# A nanobody against a Fido domain-containing protein

The target is a Fido domain-containing protein from Candidatus Uhrbacteria.

Target sequence: MSNLWYPNFEELNEWVEFLQKDVVGTIFLPPNLNQTWITCMLRCFQLTAIHPDGQDLFQTAARLFYKIVKNHVLVDGNKRSAVICTFYFFIENHQYLLIPPEEMYLLAIEIASSPGSEFMDVMIQNLSEVFQKNTKFSL

Starting nanobody, numbered sequentially: QVQLVESGGGLVQAGDSLRLSCAASGRTYLILMLGWFRQAPGKERERVASIRWSGGRTDYADSVKGRFTISRDNAKRTLYLQMNTLKPEDTAVYYCAAAAIGGGEYWGQGTQVTVSS

In silico complex, binder last:
Amino acid sequence: MSNLWYPNFEELNEWVEFLQKDVVGTIFLPPNLNQTWITCMLRCFQLTAIHPDGQDLFQTAARLFYKIVKNHVLVDGNKRSAVICTFYFFIENHQYLLIPPEEMYLLAIEIASSPGSEFMDVMIQNLSEVFQKNTKFSL
Amino acid sequence: QVQLVESGGGLVQAGDSLRLSCAASGRTYLILMLGWFRQAPGKERERVASIRWSGGRTDYADSVKGRFTISRDNAKRTLYLQMNTLKPEDTAVYYCAAAAIGGGEYWGQGTQVTVSS
Repeated sequence: MSNLWYPNFEELNEWVEFLQKDVVGTIFLPPNLNQTWITCMLRCFQLTAIHPDGQDLFQTAARLFYKIVKNHVLVDGNKRSAVICTFYFFIENHQYLLIPPEEMYLLAIEIASSPGSEFMDVMIQNLSEVFQKNTKFSL
Repeated sequence: QVQLVESGGGLVQAGDSLRLSCAASGRTYLILMLGWFRQAPGKERERVASIRWSGGRTDYADSVKGRFTISRDNAKRTLYLQMNTLKPEDTAVYYCAAAAIGGGEYWGQGTQVTVSS
């Protein structure tokens, strides 16, 4: 299939409800998984979907990850939100991201501390290549 | 890490129904997707059905569409496979499997389903 899947509001709410039921492993869960979180993430997915590369899985995932981290779309938890949304985005698009969440978080730290938006395209391209090398088709 | 345990297999006659269960334990918050696979003697393992654990979206192999239903109970952390109108061709060891955040793949021990003519 050439068309990428993107979550709608209801699907993001299902992620929130699922994640809130499990208190174990909270270190990589974003805080305040609430309606504001859903609205912010939905906006990020929608803006990413309309980008010219929005049907390229790896470019899209990289752009999503970068934008959530760099644009400070939330008061708190942007890095963890980027990590979780990226894992779910890949699996919903039939790809299995093999990068441990701790390493994904280190990538998010690197993005957060990177120079301003003039390096965005290079950062997104590099991240896309990292994702492409570390995925396989899902079960 | 995640542990998966199947149950509910057995010997039945063609046309009968069976319900398989898969209990998940451990760090189940890591699970992204679960599925049922089967392997008949001398054949390769094949996917029967899968479900997105958080959102409930499902996929089925063509050979079982309309006869088998995958479902989940998040509160019990249990995956189900309802198998109706069983055929001798459905005879296999059925496995529960999970794909987890960070690349973990977990498999159960398998449960035998035998469908006699």

All structures and binding effects described here are computed predictions rather than measurements.

## The CDR3 tip and CDR1

The first design carries I101M in the binder's CDR3, where Ile101 rests against the target's Phe87 and Pro101. Predicted binding is stronger than for the starting nanobody. Met101 keeps both partners and adds target Ile84 and Tyr88, probably because its longer, flexible side chain reaches further into this hydrophobic patch. Elsewhere, binder Thr28 gains a hydrogen bond to target Asp22, while binder Arg52 loses its salt bridge to target Glu92. This design becomes the parent, the best so far and the basis for further substitutions.

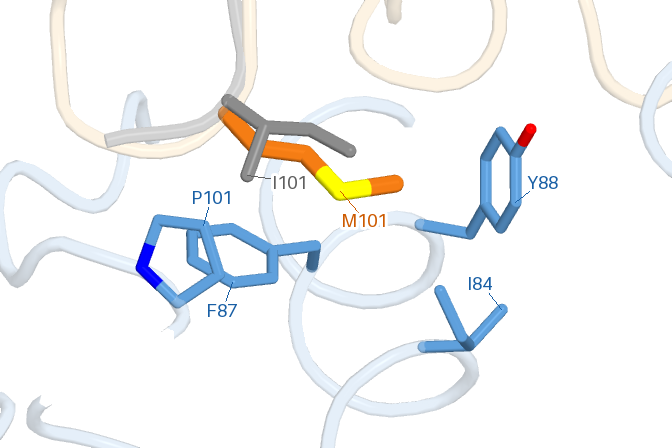
I101M with target Ile84, Phe87, Tyr88 and Pro101, showing the old side chain in gray, the new one in orange and target residues in blue. Each close-up shows one of several predicted models, with close polar atoms joined by dashes; the text goes by what most predictions agree on, which may be fewer bonds.

T28I replaces the CDR1 threonine that now bonds to target Asp22. Computed binding goes down, and the parent stays. Ile28 lies against target Phe18 but has no hydroxyl, and the nonpolar contact apparently does not repay the lost hydrogen bond.

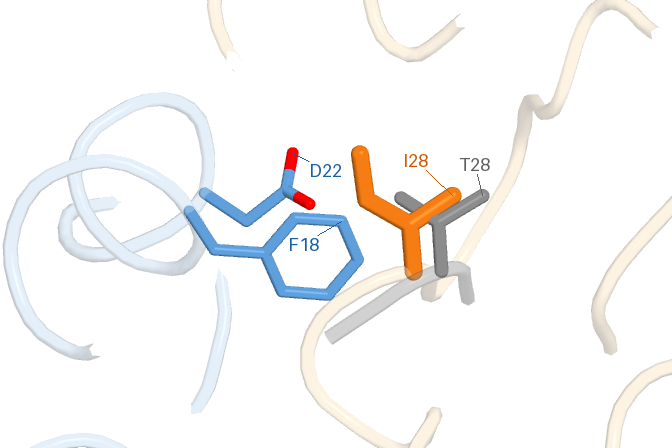
T28I with target Phe18 and Asp22.

Back in CDR3, A100S changes an alanine whose backbone hydrogen-bonds to target Tyr96. Predicted binding is about the same, so Ala100 is retained. Serine makes the same backbone bond, and its hydroxyl seems to find no useful partner.

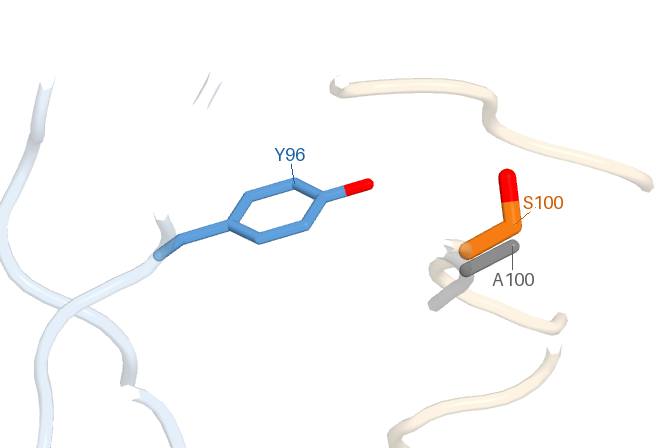
A100S beside target Tyr96.

## CDR2 and the target's helices

S54V alters a CDR2 serine that hydrogen-bonds to target Trp15 and touches Glu92. Computed binding hardly moves, and the parent is kept. Val54 gives up the bond but contacts target Glu14, Trp15, Phe18 and Tyr88. Broader packing among the aromatic rings may roughly offset the polar interaction lost.

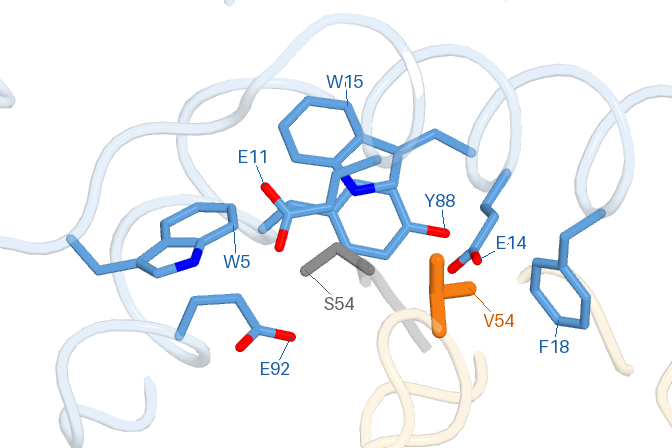
S54V among target residues including Glu14, Trp15, Phe18, Tyr88 and Glu92.

Next door, G55S adds a side chain where glycine only grazes target Glu11 and Glu14. The design is predicted to bind more tightly and becomes the parent. Ser55 forms a hydrogen bond to target Glu92. A small hydroxyl suits a carboxylate well, and this added bond is the likely source of the gain.

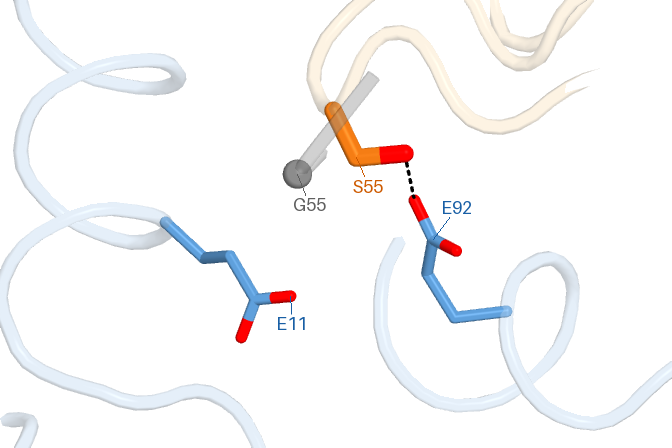
G55S with target Glu11 and Glu92.

## CDR3 along the target's strand, and the neighboring loops

R57Y+G103P changes two loops. In CDR2, Arg57 leans on target Trp5 and holds Glu92 through a salt bridge and a hydrogen bond to its backbone. In CDR3, Gly103 brushes target Tyr96, Leu97 and Leu98. Predicted binding is much weaker, and the pair is dropped. Tyr57 makes no lasting contact, and although Pro103 meets target Tyr96 and Leu98, binder Met101 loses target Pro101. Removing the arginine's charge and stiffening CDR3 are both plausible costs, which this design cannot separate.

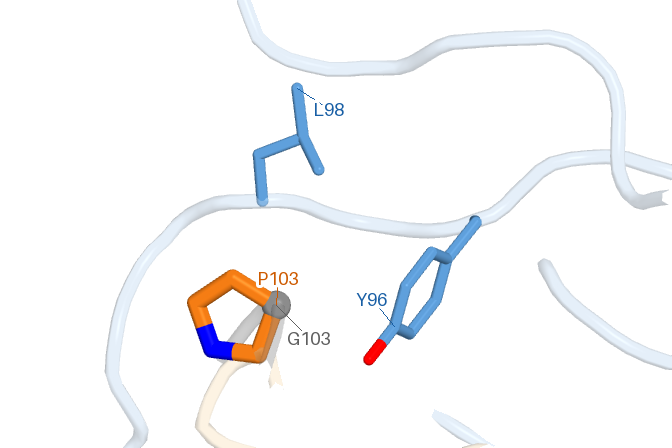
G103P with target Tyr96 and Leu98.

G104Y places an aromatic ring on a CDR3 glycine whose backbone bonds to target Tyr96. Computed binding falls sharply, so glycine stays. The variant cannot be placed reliably on the target, leaving its contacts unknown. The loop may need glycine's small size or its unusual range of backbone angles.

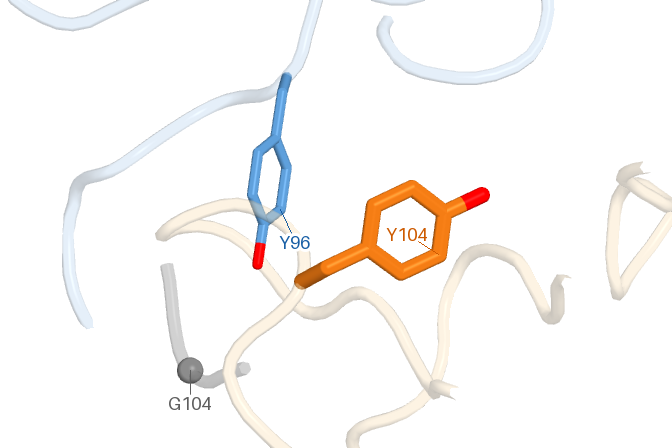
G104Y laid onto the parent's pose, beside target Tyr96.

In I31V+S54N, CDR1's Ile31 starts with only glancing contact with target Phe18 and Tyr88, while Ser54 sits against target Trp15 and Tyr88. The design is predicted to bind more weakly and is set aside. Val31 has no steady partner, Asn54 adds target Phe18, and binder Arg52 loses a hydrogen bond to the backbone of target Leu139. These contacts do not reveal which substitution is responsible.

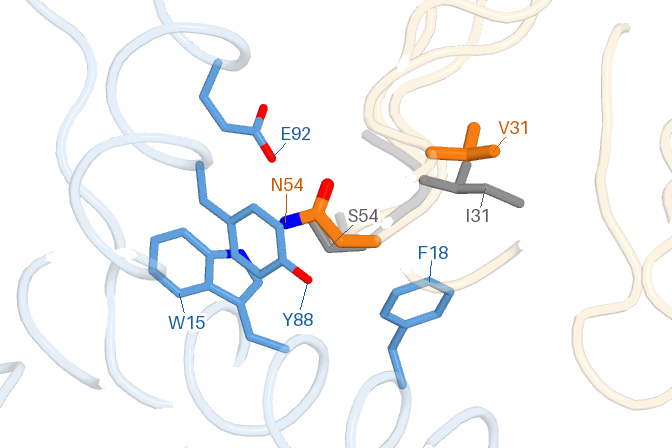
I31V+S54N with target Trp15, Phe18, Tyr88 and Glu92.

L32M+R52F involves two well-connected residues. Leu32 in CDR1 nestles against target Phe87, Tyr88, Ile91 and Tyr96. Arg52 in CDR2 touches target Glu92 and hydrogen-bonds to His94 and the backbones of Ile91 and Leu139. Predicted binding is far weaker, and the parent stands. Phe52 contacts target Ile91, Glu92 and His94, but its ring cannot replace the hydrogen bonds. Met32 loses target Tyr88, and binder Met101 loses both Tyr88 and Pro101. Polar and hydrophobic losses may each contribute.

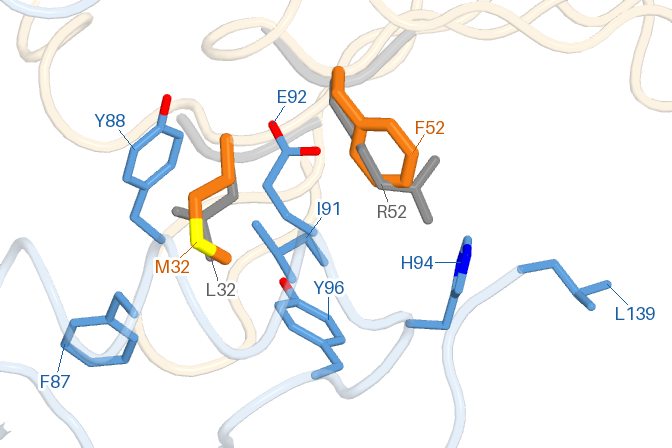
L32M+R52F with target Phe87, Tyr88, Ile91, Glu92, His94, Tyr96 and Leu139.

G102I changes a CDR3 glycine that skims target Phe87 and the stretch from Leu97 to Pro101. The design is predicted to bind much more weakly and is not kept. No dependable bound arrangement emerges. One possibility is that the loop passes too close to the target to accommodate a side chain here.

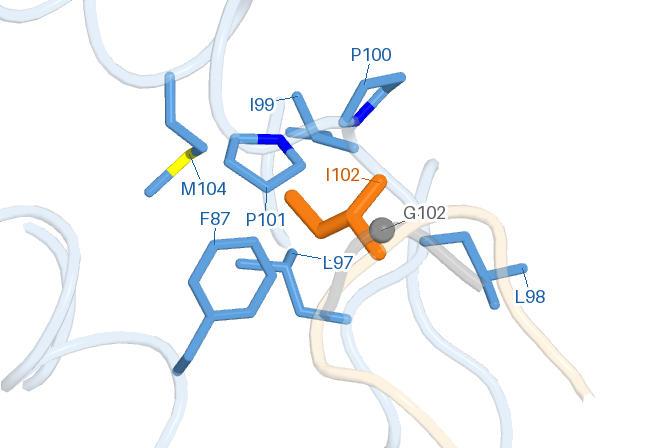
G102I laid onto the parent's pose, with target Phe87, Leu97 through Pro101, and Met104.

A99L enlarges a CDR3 alanine that touches target Tyr96. Computed binding is essentially unchanged, and alanine remains. Leucine contacts the same tyrosine without finding another partner, so the extra bulk seems tolerated but unrewarded.

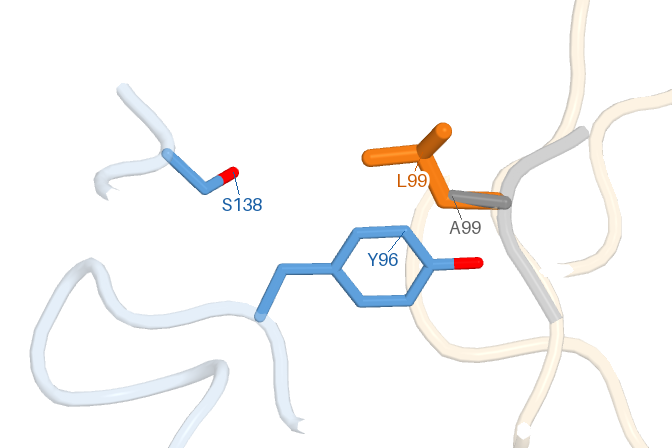
A99L with target Tyr96 and Ser138.

G104F returns to the glycine with a backbone bond to target Tyr96. Predicted binding is far weaker than the parent's, and the substitution is discarded. As with tyrosine, there is no trustworthy pose. The shared result points away from tyrosine's hydroxyl and toward ring bulk or the loss of glycine's flexibility.

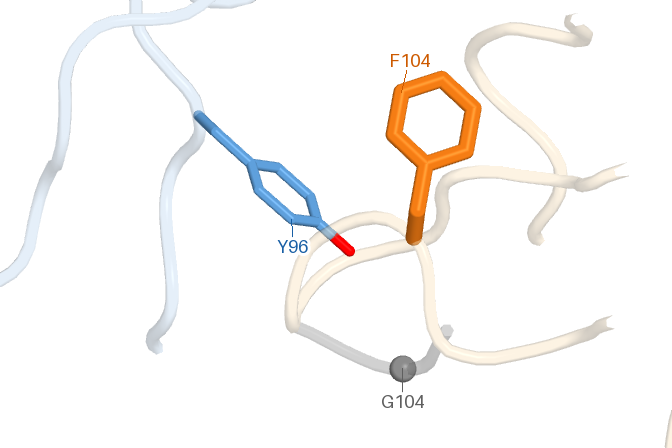
G104F laid onto the parent's pose, beside target Tyr96.

R52N+G103L shortens the arginine that bonds to target Ile91, His94 and Leu139, and enlarges the glycine lying lightly along target Tyr96 to Leu98. Computed binding goes down steeply, and neither substitution is kept. Asn52 bonds to target Glu92 instead, and Leu103 reaches target Pro101. Binder Thr28 loses its bond to target Asp22, and binder Arg57 leaves target Trp5. Such scattered losses suggest a shift in how the nanobody sits, which either substitution could cause.

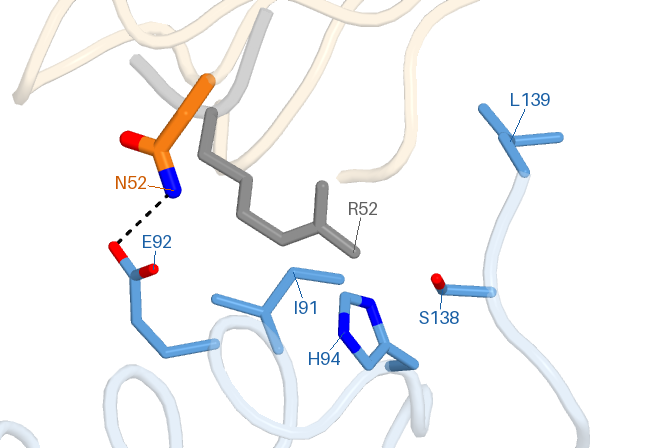
R52N with target Ile91, Glu92, His94, Ser138 and Leu139.

A99V puts a branched side chain in place of the alanine against target Tyr96. Predicted binding is weaker, leaving the parent in place. Val99 still touches Tyr96, but binder Leu32 no longer does. Since the larger leucine is tolerated, size alone is an unlikely cause; branching close to the backbone may disturb the packing in this parent.

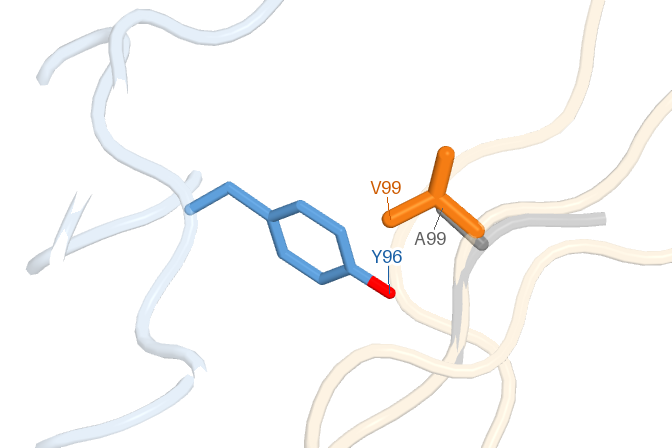
A99V beside target Tyr96.

G102S gives a small polar side chain to the glycine near target Phe87 and Leu97 through Pro101. The design is predicted to bind far more weakly and is dropped. Ser102 keeps only a faint contact with target Pro101. Binder Met33 gains contact with target Leu139, while binder Arg52 loses its bond there. With serine and isoleucine both costly, position 102 appears to depend on glycine itself.

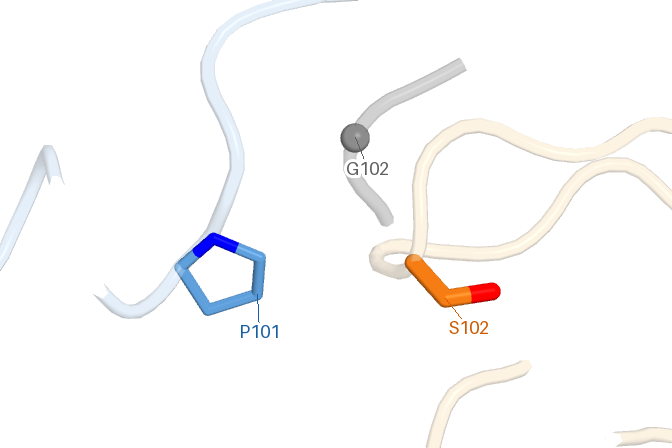
G102S near target Pro101, with the parent laid onto the new pose.

## Around the target's Ile91 and C-terminus

M33Q+S54P replaces a CDR1 methionine that scarcely reaches target Ile91 and Ser138, along with the serine against target Trp15 and Tyr88. Computed binding goes up, making this the parent. Gln33 packs against target Ile91 and the terminal Leu139, and hydrogen-bonds to the latter's backbone. Pro54 contacts target Trp15, Phe18 and Tyr88. Binder Phe37 and Ala99 also meet Leu139, while binder Arg52 loses its bonds to the Ile91 and Leu139 backbones and now rests against Ile91. Glutamine's amide may secure the target's tail while proline's ring suits the aromatic patch, but neither is tested alone.

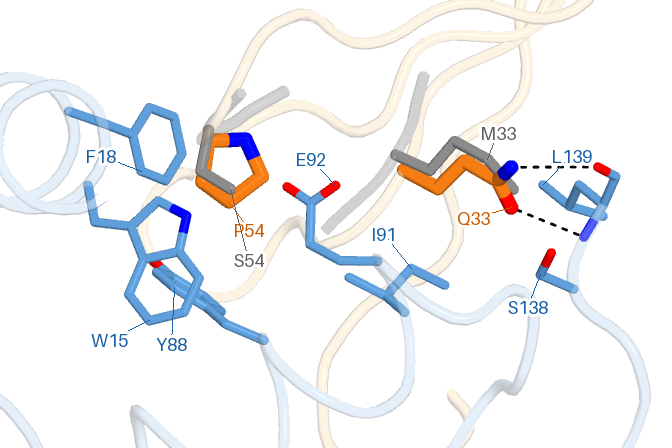
M33Q+S54P with target Trp15, Phe18, Tyr88, Ile91, Glu92, Ser138 and Leu139.

R52I+A99V changes the arginine now lying against target Ile91 and Glu92, and the alanine touching target Tyr96 and Leu139. Predicted binding is stronger, and both substitutions are kept. Ile52 and Val99 retain those same partners. Elsewhere, binder Arg27 gains a salt bridge to target Glu102, binder Ala97 meets target Leu139, and binder Gly102 forms a backbone-to-backbone hydrogen bond with target Leu97. Binder Leu32 and Ala100 lose their interactions with target Tyr96, and Met101 loses target Ile84.

Valine alone lowers computed binding in the earlier parent, so its effect may depend on its neighbors, or Ile52 may outweigh its cost. With Gln33 bonding to the target's tail, position 52 may now need only to pack, a role that suits isoleucine.

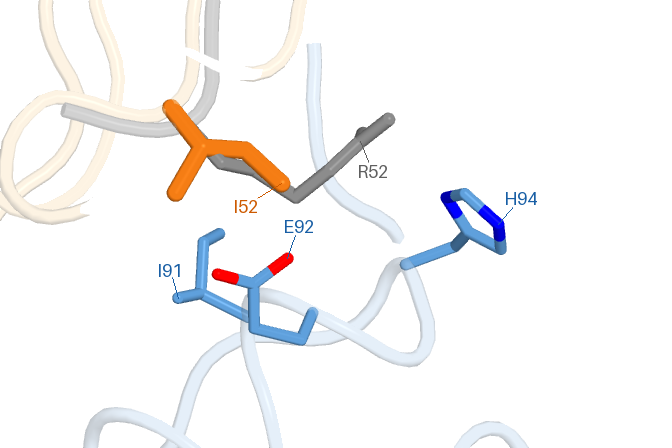
R52I with target Ile91, Glu92 and His94.

## The whole interface

The best design overall carries M33Q+R52I+S54P+G55S+A99V+I101M. Its interface is modelled with confidence, and it is predicted to bind far more tightly than the starting nanobody.

Final sequence: QVQLVESGGGLVQAGDSLRLSCAASGRTYLILQLGWFRQAPGKERERVASIIWPSGRTDYADSVKGRFTISRDNAKRTLYLQMNTLKPEDTAVYYCAAVAMGGGEYWGQGTQVTVSS

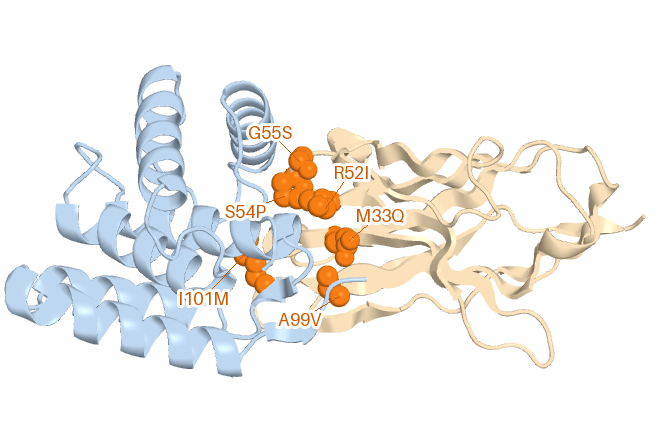
The final complex, with the target in pale blue, the binder in pale orange and side chains that differ from the start as orange spheres.

The predictions favor a binder that covers the hydrophobic faces of the target's helices. Flexible Met101 and Leu32 serve the patch around target Phe87, while Trp53 and Pro54 lie against target Phe18. Polar partners complete this surface, notably a small hydroxyl at binder position 55 and an arginine at 57 for target Glu92. Around target Ile91, Tyr96 and Leu139, the favored combination is an amide at binder position 33 with nonpolar side chains at 37, 52 and 99, although the gains involving 33, 52, 54 and 99 come only from paired substitutions.

Along the target's strand, the predictions favor keeping the CDR3 glycines. They argue against even a small side chain at 102, against aromatic rings at 104 and, less certainly, against replacing Gly103. They also suggest caution in trading a hydrogen-bonding side chain for a nonpolar one, unless broader packing or another residue makes up for the bond.